User: The target is the anti-anti-sigma factor from Thiothrix eikelboomii.

Target sequence: MSITENSIRISRQADHTVITLQGVLDQELSSNLVPLVSKVAPPIIFDLRQVSYVTAAGSRVILGYYQSFGVKPILRYANQNIIELLDLTGTLNYVSLAEDEPITTAN

Starting binder: SPVDLLSAKEARSIIRAAGKEPTFREAAAALDKGDAKGLRKVLKSVASLIRQVDRKRLLYYLLNPSELDQ

Modelled complex:
């Protein structure tokens, strides 16, 4: 097993914010992520292209955003294992998947 | 109305009475590895118990296994 560095990158655009994550969205990355996103107004996009998996702690951060702001965070490029985990943990109902619902289109 | 949450002691008692302590340990391992297939297997094996005890109340401990030790 290799050691892979986790990272968080924030890109603030005129009308939304993209949070790009790398590595594993586990308890460690989640603890660093919470204070960062707590100050980020919707819309927010979590870019998961470089995330291999999400643990329960990561699922809670994503759900927690919705609970704090009342607006579904948008997930981009989540792999199937991540989507299934979010579904099984009940978090998927409180997110939007970017492939189906672009930011510029309100349903 | 207030959420009717189980205490850790109540949750442990329910899990033990149902004989599902090893199953909840499997859930913890699957969560630590992000193993959705493993978690799905566990959820199928406890589906009736979770439905019986209100999904949020017992499901909380399936998704937060360290809270069972409090």
């Amino acid at each position: 097993m290799s050691i892979t560095e986790n990272s968080i990158r924030i890109s603030r655009q005129a009308d939304h914010t993209v949070i790009t994550l790398q590595g594993v969205l586990d308890q460690e990355l989640s603890s660093n992520l919470v204070p960062l996103v707590s100050k980020v107004a919707p819309p927010i996009i979590f870019d998961l292209r470089q995330v291999s998996y999400v643990t329960a702690a990561g699922s809670r951060v994503i759900l927690g955003y919705y609970q704090s702001f009342g607006v579904k965070p948008i997930l981009r490029y989540a792999n199937q294992n991540i989507i299934e985990l979010l579904d099984l943990t009940g978090t998927l109902n409180y997110v939007s998947l970017a492939e189906d619902e672009p930011i510029t289109t309100a349903n | 109305s207030p959420v009717d949450l189980l205490s850790a002691k109540e949750a442990r008692s329910i899990i033990r009475a149902a004989g599902k302590e090893p199953t909840f340990r499997e859930a913890a391992a699957a969560l630590d590895k992000g193993d959705a297939k493993g978690l799905r297997k566990v959820l199928k094996s406890v589906a009736s118990l979770i439905r019986q005890v209100d999904r949020k109340r017992l499901l909380y401990y399936l998704l937060n296994p360290s809270e069972l030790d409090q």

All structures and outcomes here are computed predictions, with no binding measurements behind them.

What does A36Y/L43F do in the first round?

Expert: It underperforms the starting design in silico. Both edits put aromatic rings on the binder's third helix, but neither design is placed reliably on the target, so contacts cannot explain the difference. The starting design remains the incumbent.

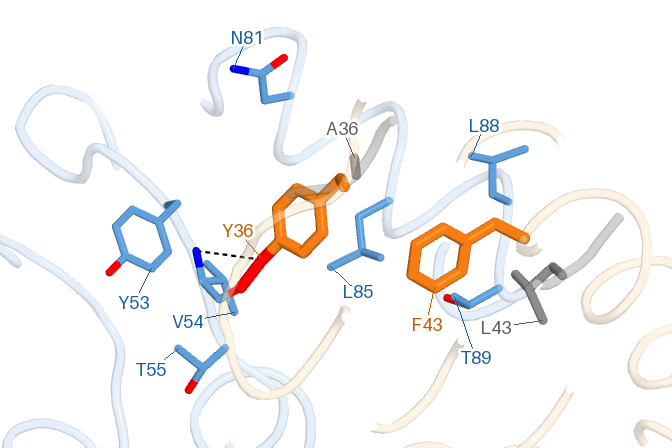
A36Y/L43F, with old side chains in gray, new ones in orange and target residues, including Tyr53, Leu85 and Leu88, in blue. Dashes in these pictures mark polar contacts in a single prediction; the text follows the consensus of the predictions, so the two can differ.

User: How about L31K/D35N/L43D?

Expert: Predicted affinity decreases, and the edits are dropped. Leucines in the binder's second and third helices become charged, while a loop aspartate turns neutral. Losing hydrophobic surface may be costly, though there is no dependable binding geometry to check that against.

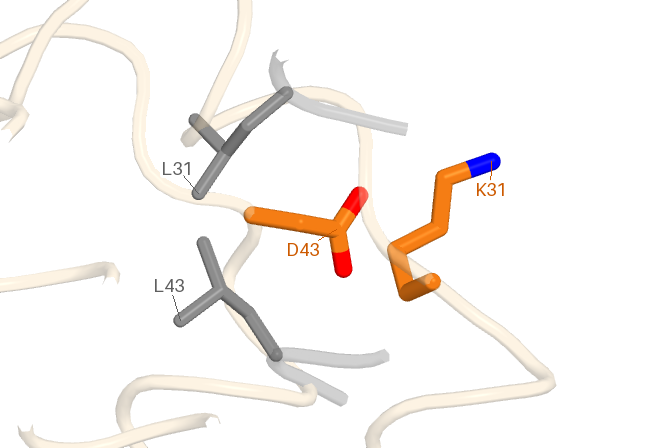
L31K and L43D, with the old binder superimposed on the new pose and no target residue near enough to draw.

User: And D35T alone?

Expert: It is computed to be unfavorable, so the starting design stays. Threonine removes a negative charge from the binder's loop and adds a branched side chain. With the docking still uncertain, the cause is unclear.

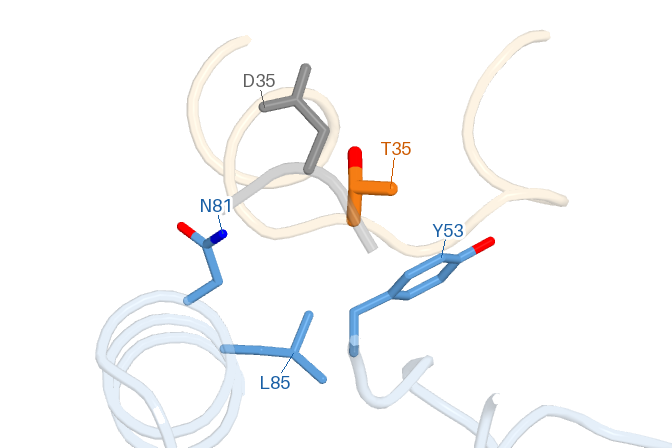
D35T, shown with target residues Tyr53, Asn81 and Leu85.

User: What happens with A17S?

Expert: Predicted affinity increases, and this variant becomes the incumbent. The binder now takes up a defined position on the target. Yet Ser17, which adds a hydroxyl to its first helix, makes no consistent contact there, so the benefit is presumably indirect.

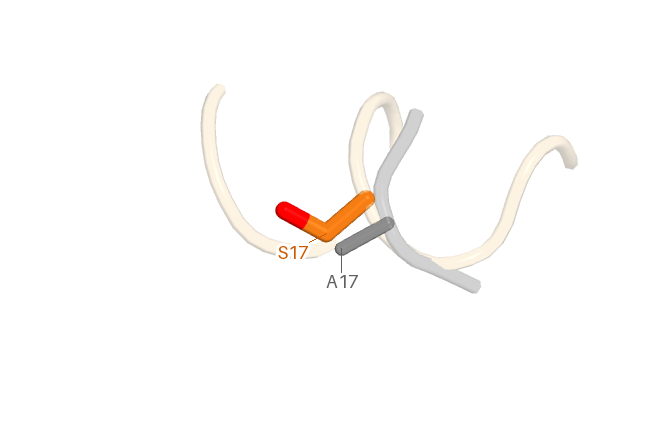
A17S, with the old binder overlaid on the new pose and no target residue within drawing range.

User: Building on that, what about D32S/A36R/L63Q?

Expert: The variant is predicted to bind far more weakly and is discarded. In the incumbent, binder Asp32 grazes target Tyr53 and Thr55, and binder Ala36 rests against target Glu84 and Leu85. Binder Leu63 meets target Arg60 and Thr89, with a backbone hydrogen bond to that arginine. After the edits, no reliable arrangement remains. Putting polar groups at nonpolar packing sites could be responsible, but the effects cannot be separated.

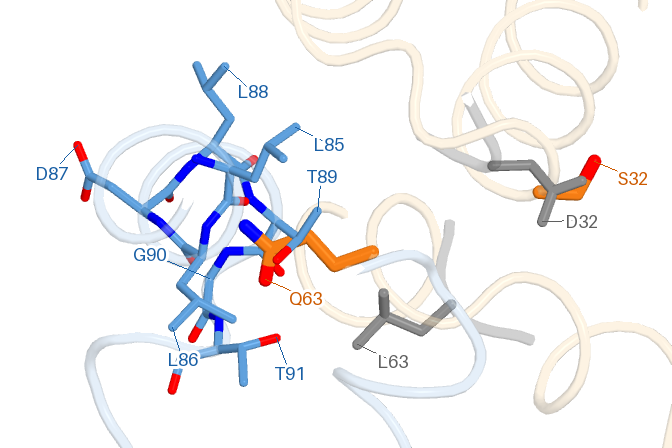
L63Q and D32S, overlaid on the earlier pose, with target residues Leu85 through Thr91.

User: What does A36V do by itself?

Expert: It is expected to hurt, so the incumbent stands. Valine adds branched bulk where the binder's alanine touches target Glu84 and Leu85, and the docking becomes uncertain. The contacts do not reveal why so modest an enlargement unsettles this design.

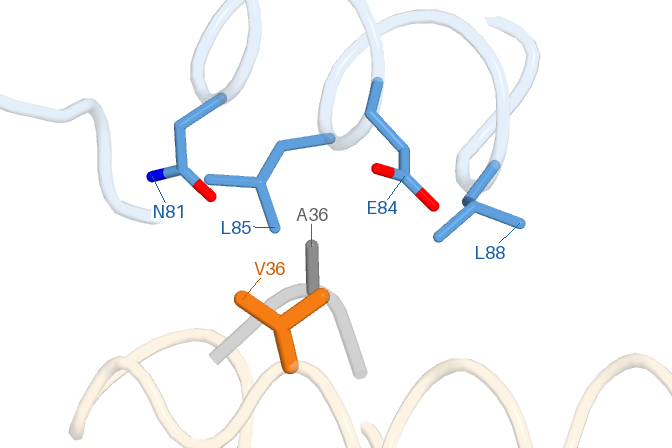
A36V, superimposed on the earlier pose, with target Asn81, Glu84, Leu85 and Leu88.

User: How does L5M/D32F fare?

Expert: Predicted affinity decreases sharply, and neither edit is kept. Both sites are peripheral: binder Leu5 brushes target Gln67, and binder Asp32 skims target Tyr53 and Thr55. With a flexible methionine and an aromatic ring in their places, the binder has no settled position. Such faint original contacts do little to explain the loss.

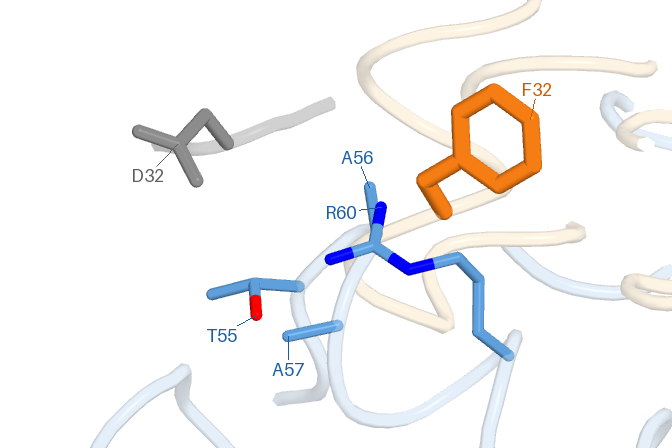
D32F, placed on the earlier pose, with target Thr55, Ala56, Ala57 and Arg60.

User: What about A36V/D54M/L59F?

Expert: It outperforms the incumbent by a wide margin in silico, and all three edits carry forward. Binder Val36 keeps alanine's contacts with target Glu84 and Leu85 and also reaches Asn81. On the binder's fourth helix, Leu59 lay against target Thr89, whereas Phe59 meets target Leu63, Gly90 and Tyr94, a largely nonpolar patch suited to a ring. Binder Met54, like the aspartate it replaces, has no lasting target contact.

The whole binder shifts, too. Its Leu31 gains a backbone-to-backbone hydrogen bond with target Ala56, its Leu5 reaches target Tyr94, and its Arg55 leans on target Leu88. In exchange, its Leu31 leaves target Thr55, its Arg40 leaves target Leu88, and its Leu63 loses the backbone bond to target Arg60. Since A36V alone was unfavorable, valine's effect appears to depend on context, and no single edit can take the credit.

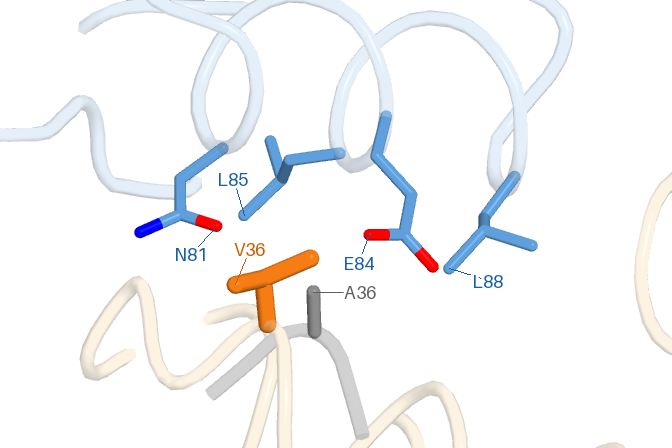
A36V, shown with target Asn81, Glu84, Leu85 and Leu88.

User: What comes of K33R/L43W/L62F?

Expert: This round is computed to be strongly unfavorable, leaving the incumbent in place. Binder Lys33 only brushes target Tyr53 and Thr55, but binder Leu43 sits against target Leu88. Binder Leu62 nestles among target Ala56, Ser59, Arg60 and Leu63, with a backbone hydrogen bond to Arg60. The variant no longer docks convincingly, perhaps because large rings crowd spaces that fit leucine.

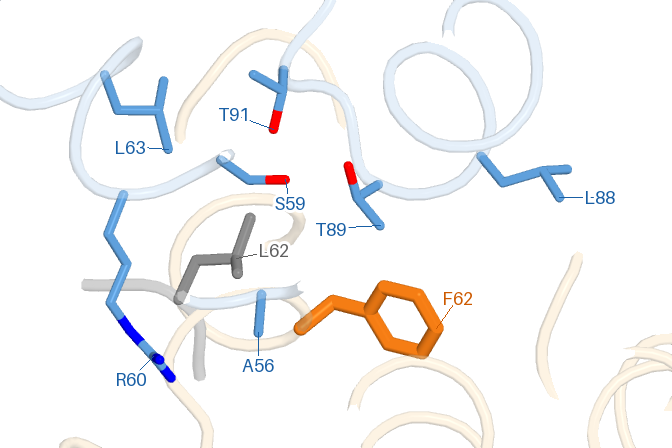
L62F, overlaid on the earlier pose, with target residues including Ala56, Ser59, Arg60 and Leu63.

User: And L5I/V36A/R55K?

Expert: Predicted affinity is essentially unchanged, so the incumbent is retained. Binder Lys55 preserves arginine's salt bridge to target Asp87, its hydrogen bond to that residue's backbone and its contact with Leu88, while trading Thr89 for Gly90. Binder Ala36 keeps target Asn81 and Leu85 but loses Glu84. Binder Ile5 merely grazes target Gln67, where leucine lay against Tyr66 and Tyr94.

Elsewhere, binder Pro2, Val3 and Leu63 pick up target Tyr66, Tyr94 and Ala56, respectively. Binder Phe59 loses target Gly90, and binder Leu62 loses target Ala56 and Ser59. The gains and losses may simply cancel.

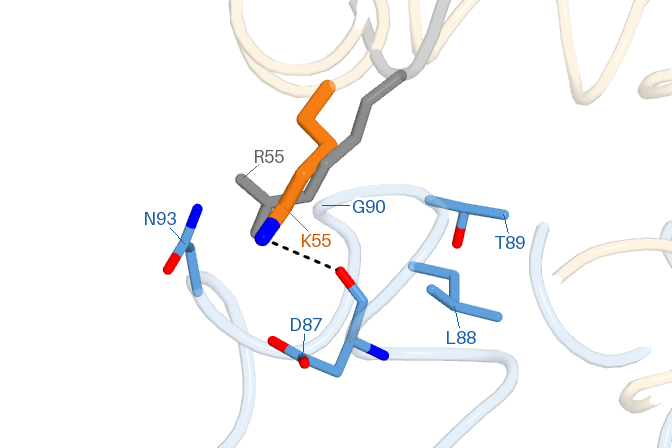
R55K, shown with target Asp87, Leu88, Thr89, Gly90 and Asn93.

User: What is the effect of L62N?

Expert: The variant is predicted to bind more weakly, so leucine stays. Binder Asn62 retains the backbone bond to target Arg60 and forms hydrogen bonds with target Ser59 and Thr91. However, it gives up leucine's packing against target Ala56, Ser59, Arg60 and Leu63, and binder Leu5 parts from target Tyr94. The new bonds probably fail to repay the lost packing and the cost of stripping water from an amide.

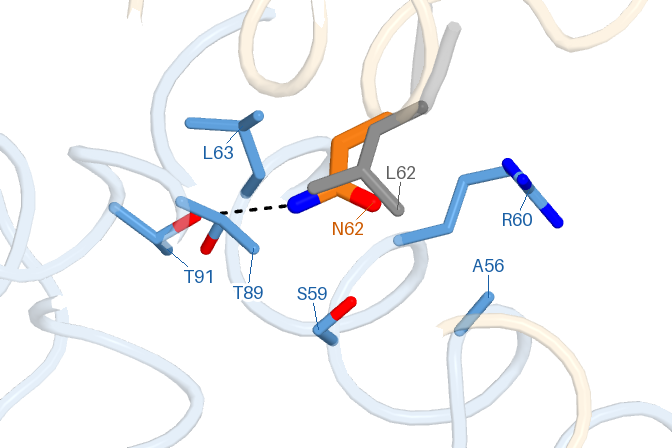
L62N, shown with target residues including Ser59, Arg60, Leu63 and Thr91.

User: What about V36A/R55K on their own?

Expert: The pair underperforms badly in silico and is set aside. Binder Val36 had touched target Asn81, Glu84 and Leu85, and binder Arg55 had paired with target Asp87, but the variant finds no trustworthy placement. The same edits were tolerated alongside L5I, which suggests that binder Ile5 compensates, possibly through the rearranged contacts near the binder's N-terminus.

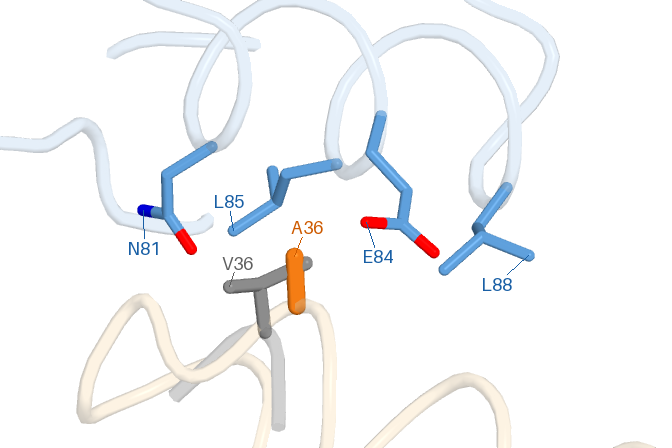
V36A, shown with target Asn81, Glu84, Leu85 and Leu88.

User: How does V36L/L43V/F59H compare?

Expert: It is expected to hurt and is not adopted, although the contacts change little. Binder Leu36 still meets target Asn81, Glu84 and Leu85, and binder Val43 still meets target Leu88. Binder His59 stays against target Leu63 and Tyr94 and now hydrogen bonds to the backbone of target Gly90, while binder Leu5 loses target Tyr94. A more polar ring or less well-fitting aliphatic shapes might account for the decline.

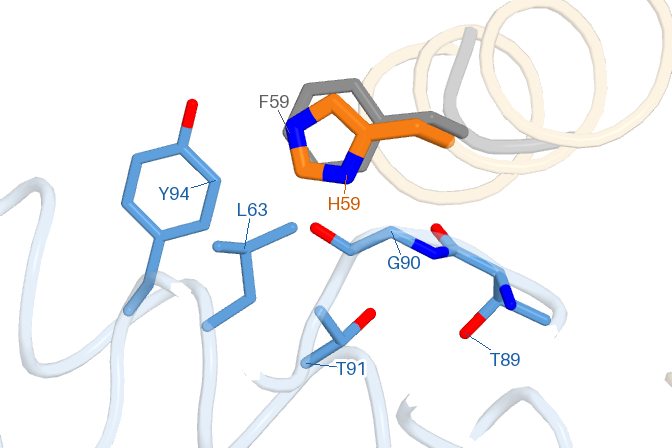
F59H, shown with target residues including Leu63, Gly90 and Tyr94.

User: What does T23V/N64Q do?

Expert: Predicted affinity increases greatly, making this the new incumbent. Neither binder position holds a consistent target contact before or after. The interface even sheds the contacts of binder Leu5 with target Tyr94 and binder Phe59 with target Gly90, so contacts do not explain the gain. Swapping a hydroxyl for a methyl in the second helix and lengthening a loop amide may act through the binder's own conformation.

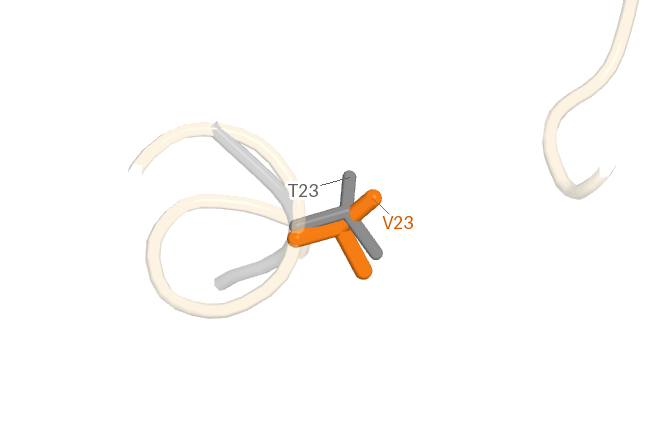
T23V, with no target residue close enough to appear.

User: And D32W/L43I/F59M?

Expert: That combination is computed to be highly unfavorable, and the incumbent holds. Beforehand, binder Asp32 lightly touches target Thr55 and Ala56, binder Leu43 meets target Leu88, and binder Phe59 lies against target Leu63 and Tyr94. Afterward, the binding mode is unresolved. A bulky indole at the rim, altered branching in a helix or the loss of the phenyl ring could each contribute.

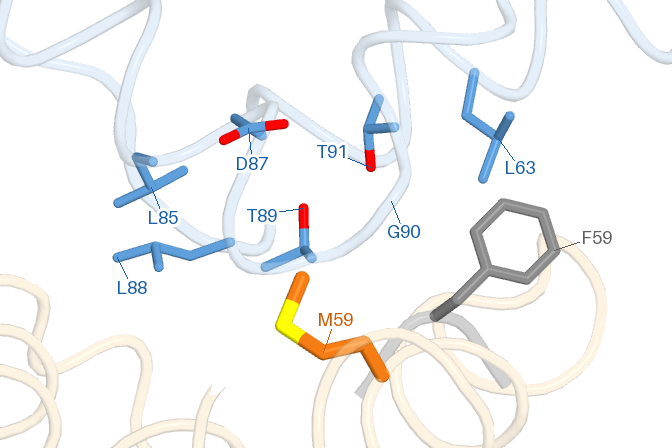
F59M, superimposed on the earlier pose, with target residues including Leu63, Leu88, Thr89 and Gly90.

User: What happens with V36A/P65A?

Expert: The design is predicted to bind much more weakly, so both edits are dropped. Binder Pro65, in the fifth helix, rests on target Arg60, a contact that alanine does not maintain. Binder Ala36 keeps valine's neighbors and adds a backbone hydrogen bond to target Asn81.

As the binder shifts, its Gly34 also makes a backbone bond to target Asn81, and its Arg40 reaches target Leu88. But its Leu31 leaves target Thr89, and its Arg55 loses both the salt bridge and the hydrogen bond to target Asp87. Those losses plausibly outweigh the additions.

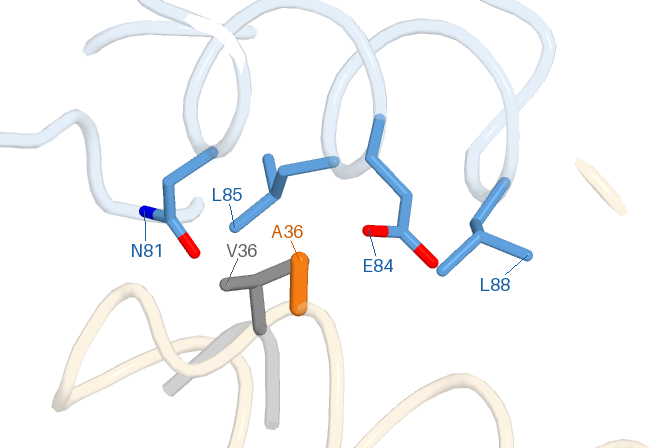
V36A, drawn alongside target Asn81, Glu84, Leu85 and Leu88.

User: What about R40N/R55G/L58A?

Expert: Predicted affinity decreases steeply, and the incumbent stays. The edits remove the side chains that form salt bridges from binder Arg40 to target Glu84 and from binder Arg55 to target Asp87. They also trim binder Leu58, which touches target Thr89. No well-defined complex emerges. Lost charge pairing, reduced packing and glycine's tendency to loosen helices are all possible causes.

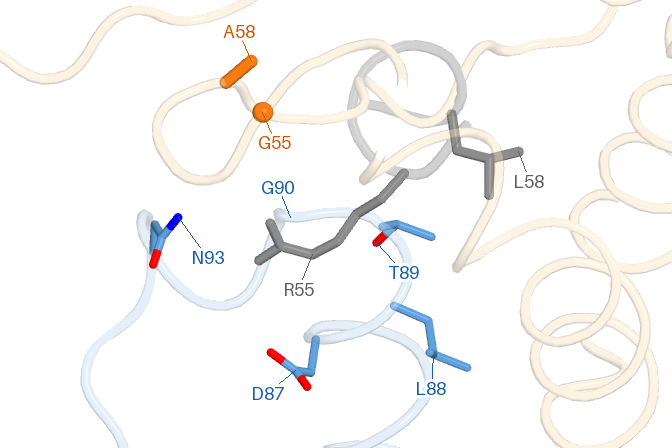
R55G and L58A, overlaid on the earlier pose, with target residues including Asp87, Leu88 and Thr89.

User: How does L31I/P65F fare?

Expert: It is expected to hurt severely and is not kept. Binder Leu31 fits against target Ala56, Leu85 and Thr89 while sharing a backbone hydrogen bond with Ala56, and binder Pro65 contacts target Arg60. The variant cannot be placed with any certainty. Isoleucine branches closer to the backbone and phenylalanine is larger and less constrained than proline, so either might disturb the fit.

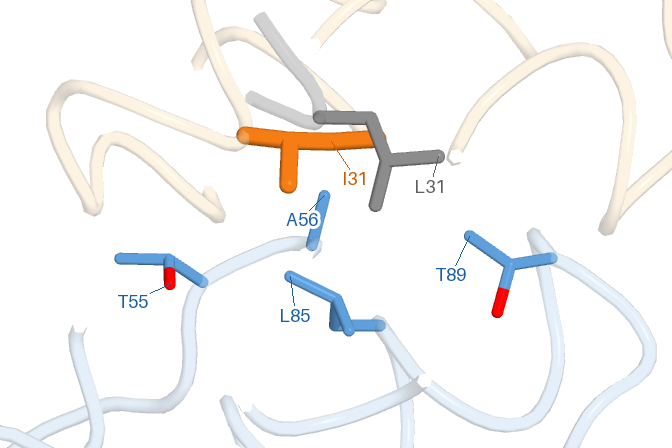
L31I, shown with target Thr55, Ala56, Leu85 and Thr89.

User: Which design is best overall, and what does this target want from a binder?

Expert: The best is the incumbent carrying A17S/T23V/A36V/D54M/L59F/N64Q. It is predicted to bind far more tightly than the starting design, with a confidently modelled interface.

Final sequence: SPVDLLSAKEARSIIRSAGKEPVFREAAAALDKGDVKGLRKVLKSVASLIRQVMRKRLFYYLLQPSELDQ

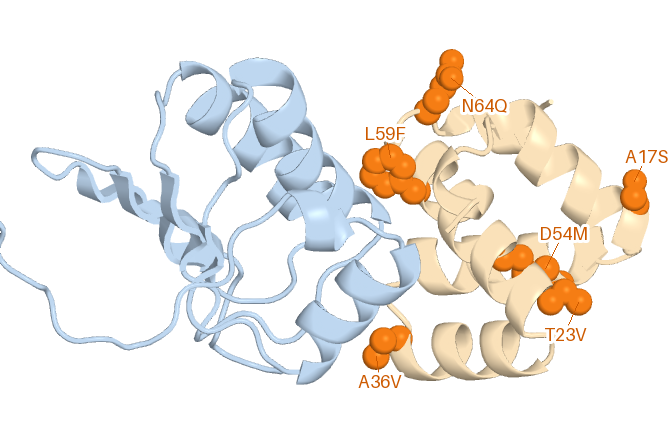
The whole final complex, with the target in pale blue, the binder in pale orange and side chains that differ from the start as orange spheres.

The predictions favor a mostly hydrophobic face built from the binder's second, third and fourth helices. Binder Leu31 covers target Ala56, Leu85 and Thr89, and binder Val36 meets target Asn81, Glu84 and Leu85, although valine is favored only in combination with other edits. Binder Leu39 and Leu43 share target Leu88, and binder Leu58 touches target Thr89. The binder's aromatic Phe59 lies against target Leu63 and Tyr94, with its own Leu63 also meeting that target leucine. Binder Leu62, against target Ala56, Ser59, Arg60 and Thr89, has the most direct support, since it outperforms a hydrogen-bonding asparagine in silico.

Around that face, the favored design uses positive side chains, pairing binder Arg40 with target Glu84 and binder Arg55 with target Asp87. Backbone hydrogen bonds link binder Leu31 to target Ala56, and binder Tyr61 and Leu62 to target Arg60, on which binder Pro65 also rests.

The predictions argue against making the packing leucines polar, putting large rings at binder positions 32, 43, 62 or 65, and removing the salt bridges, though most of those warnings come from combined edits. They also favor exploring positions away from the interface and judging even conservative edits in the context of the whole sequence.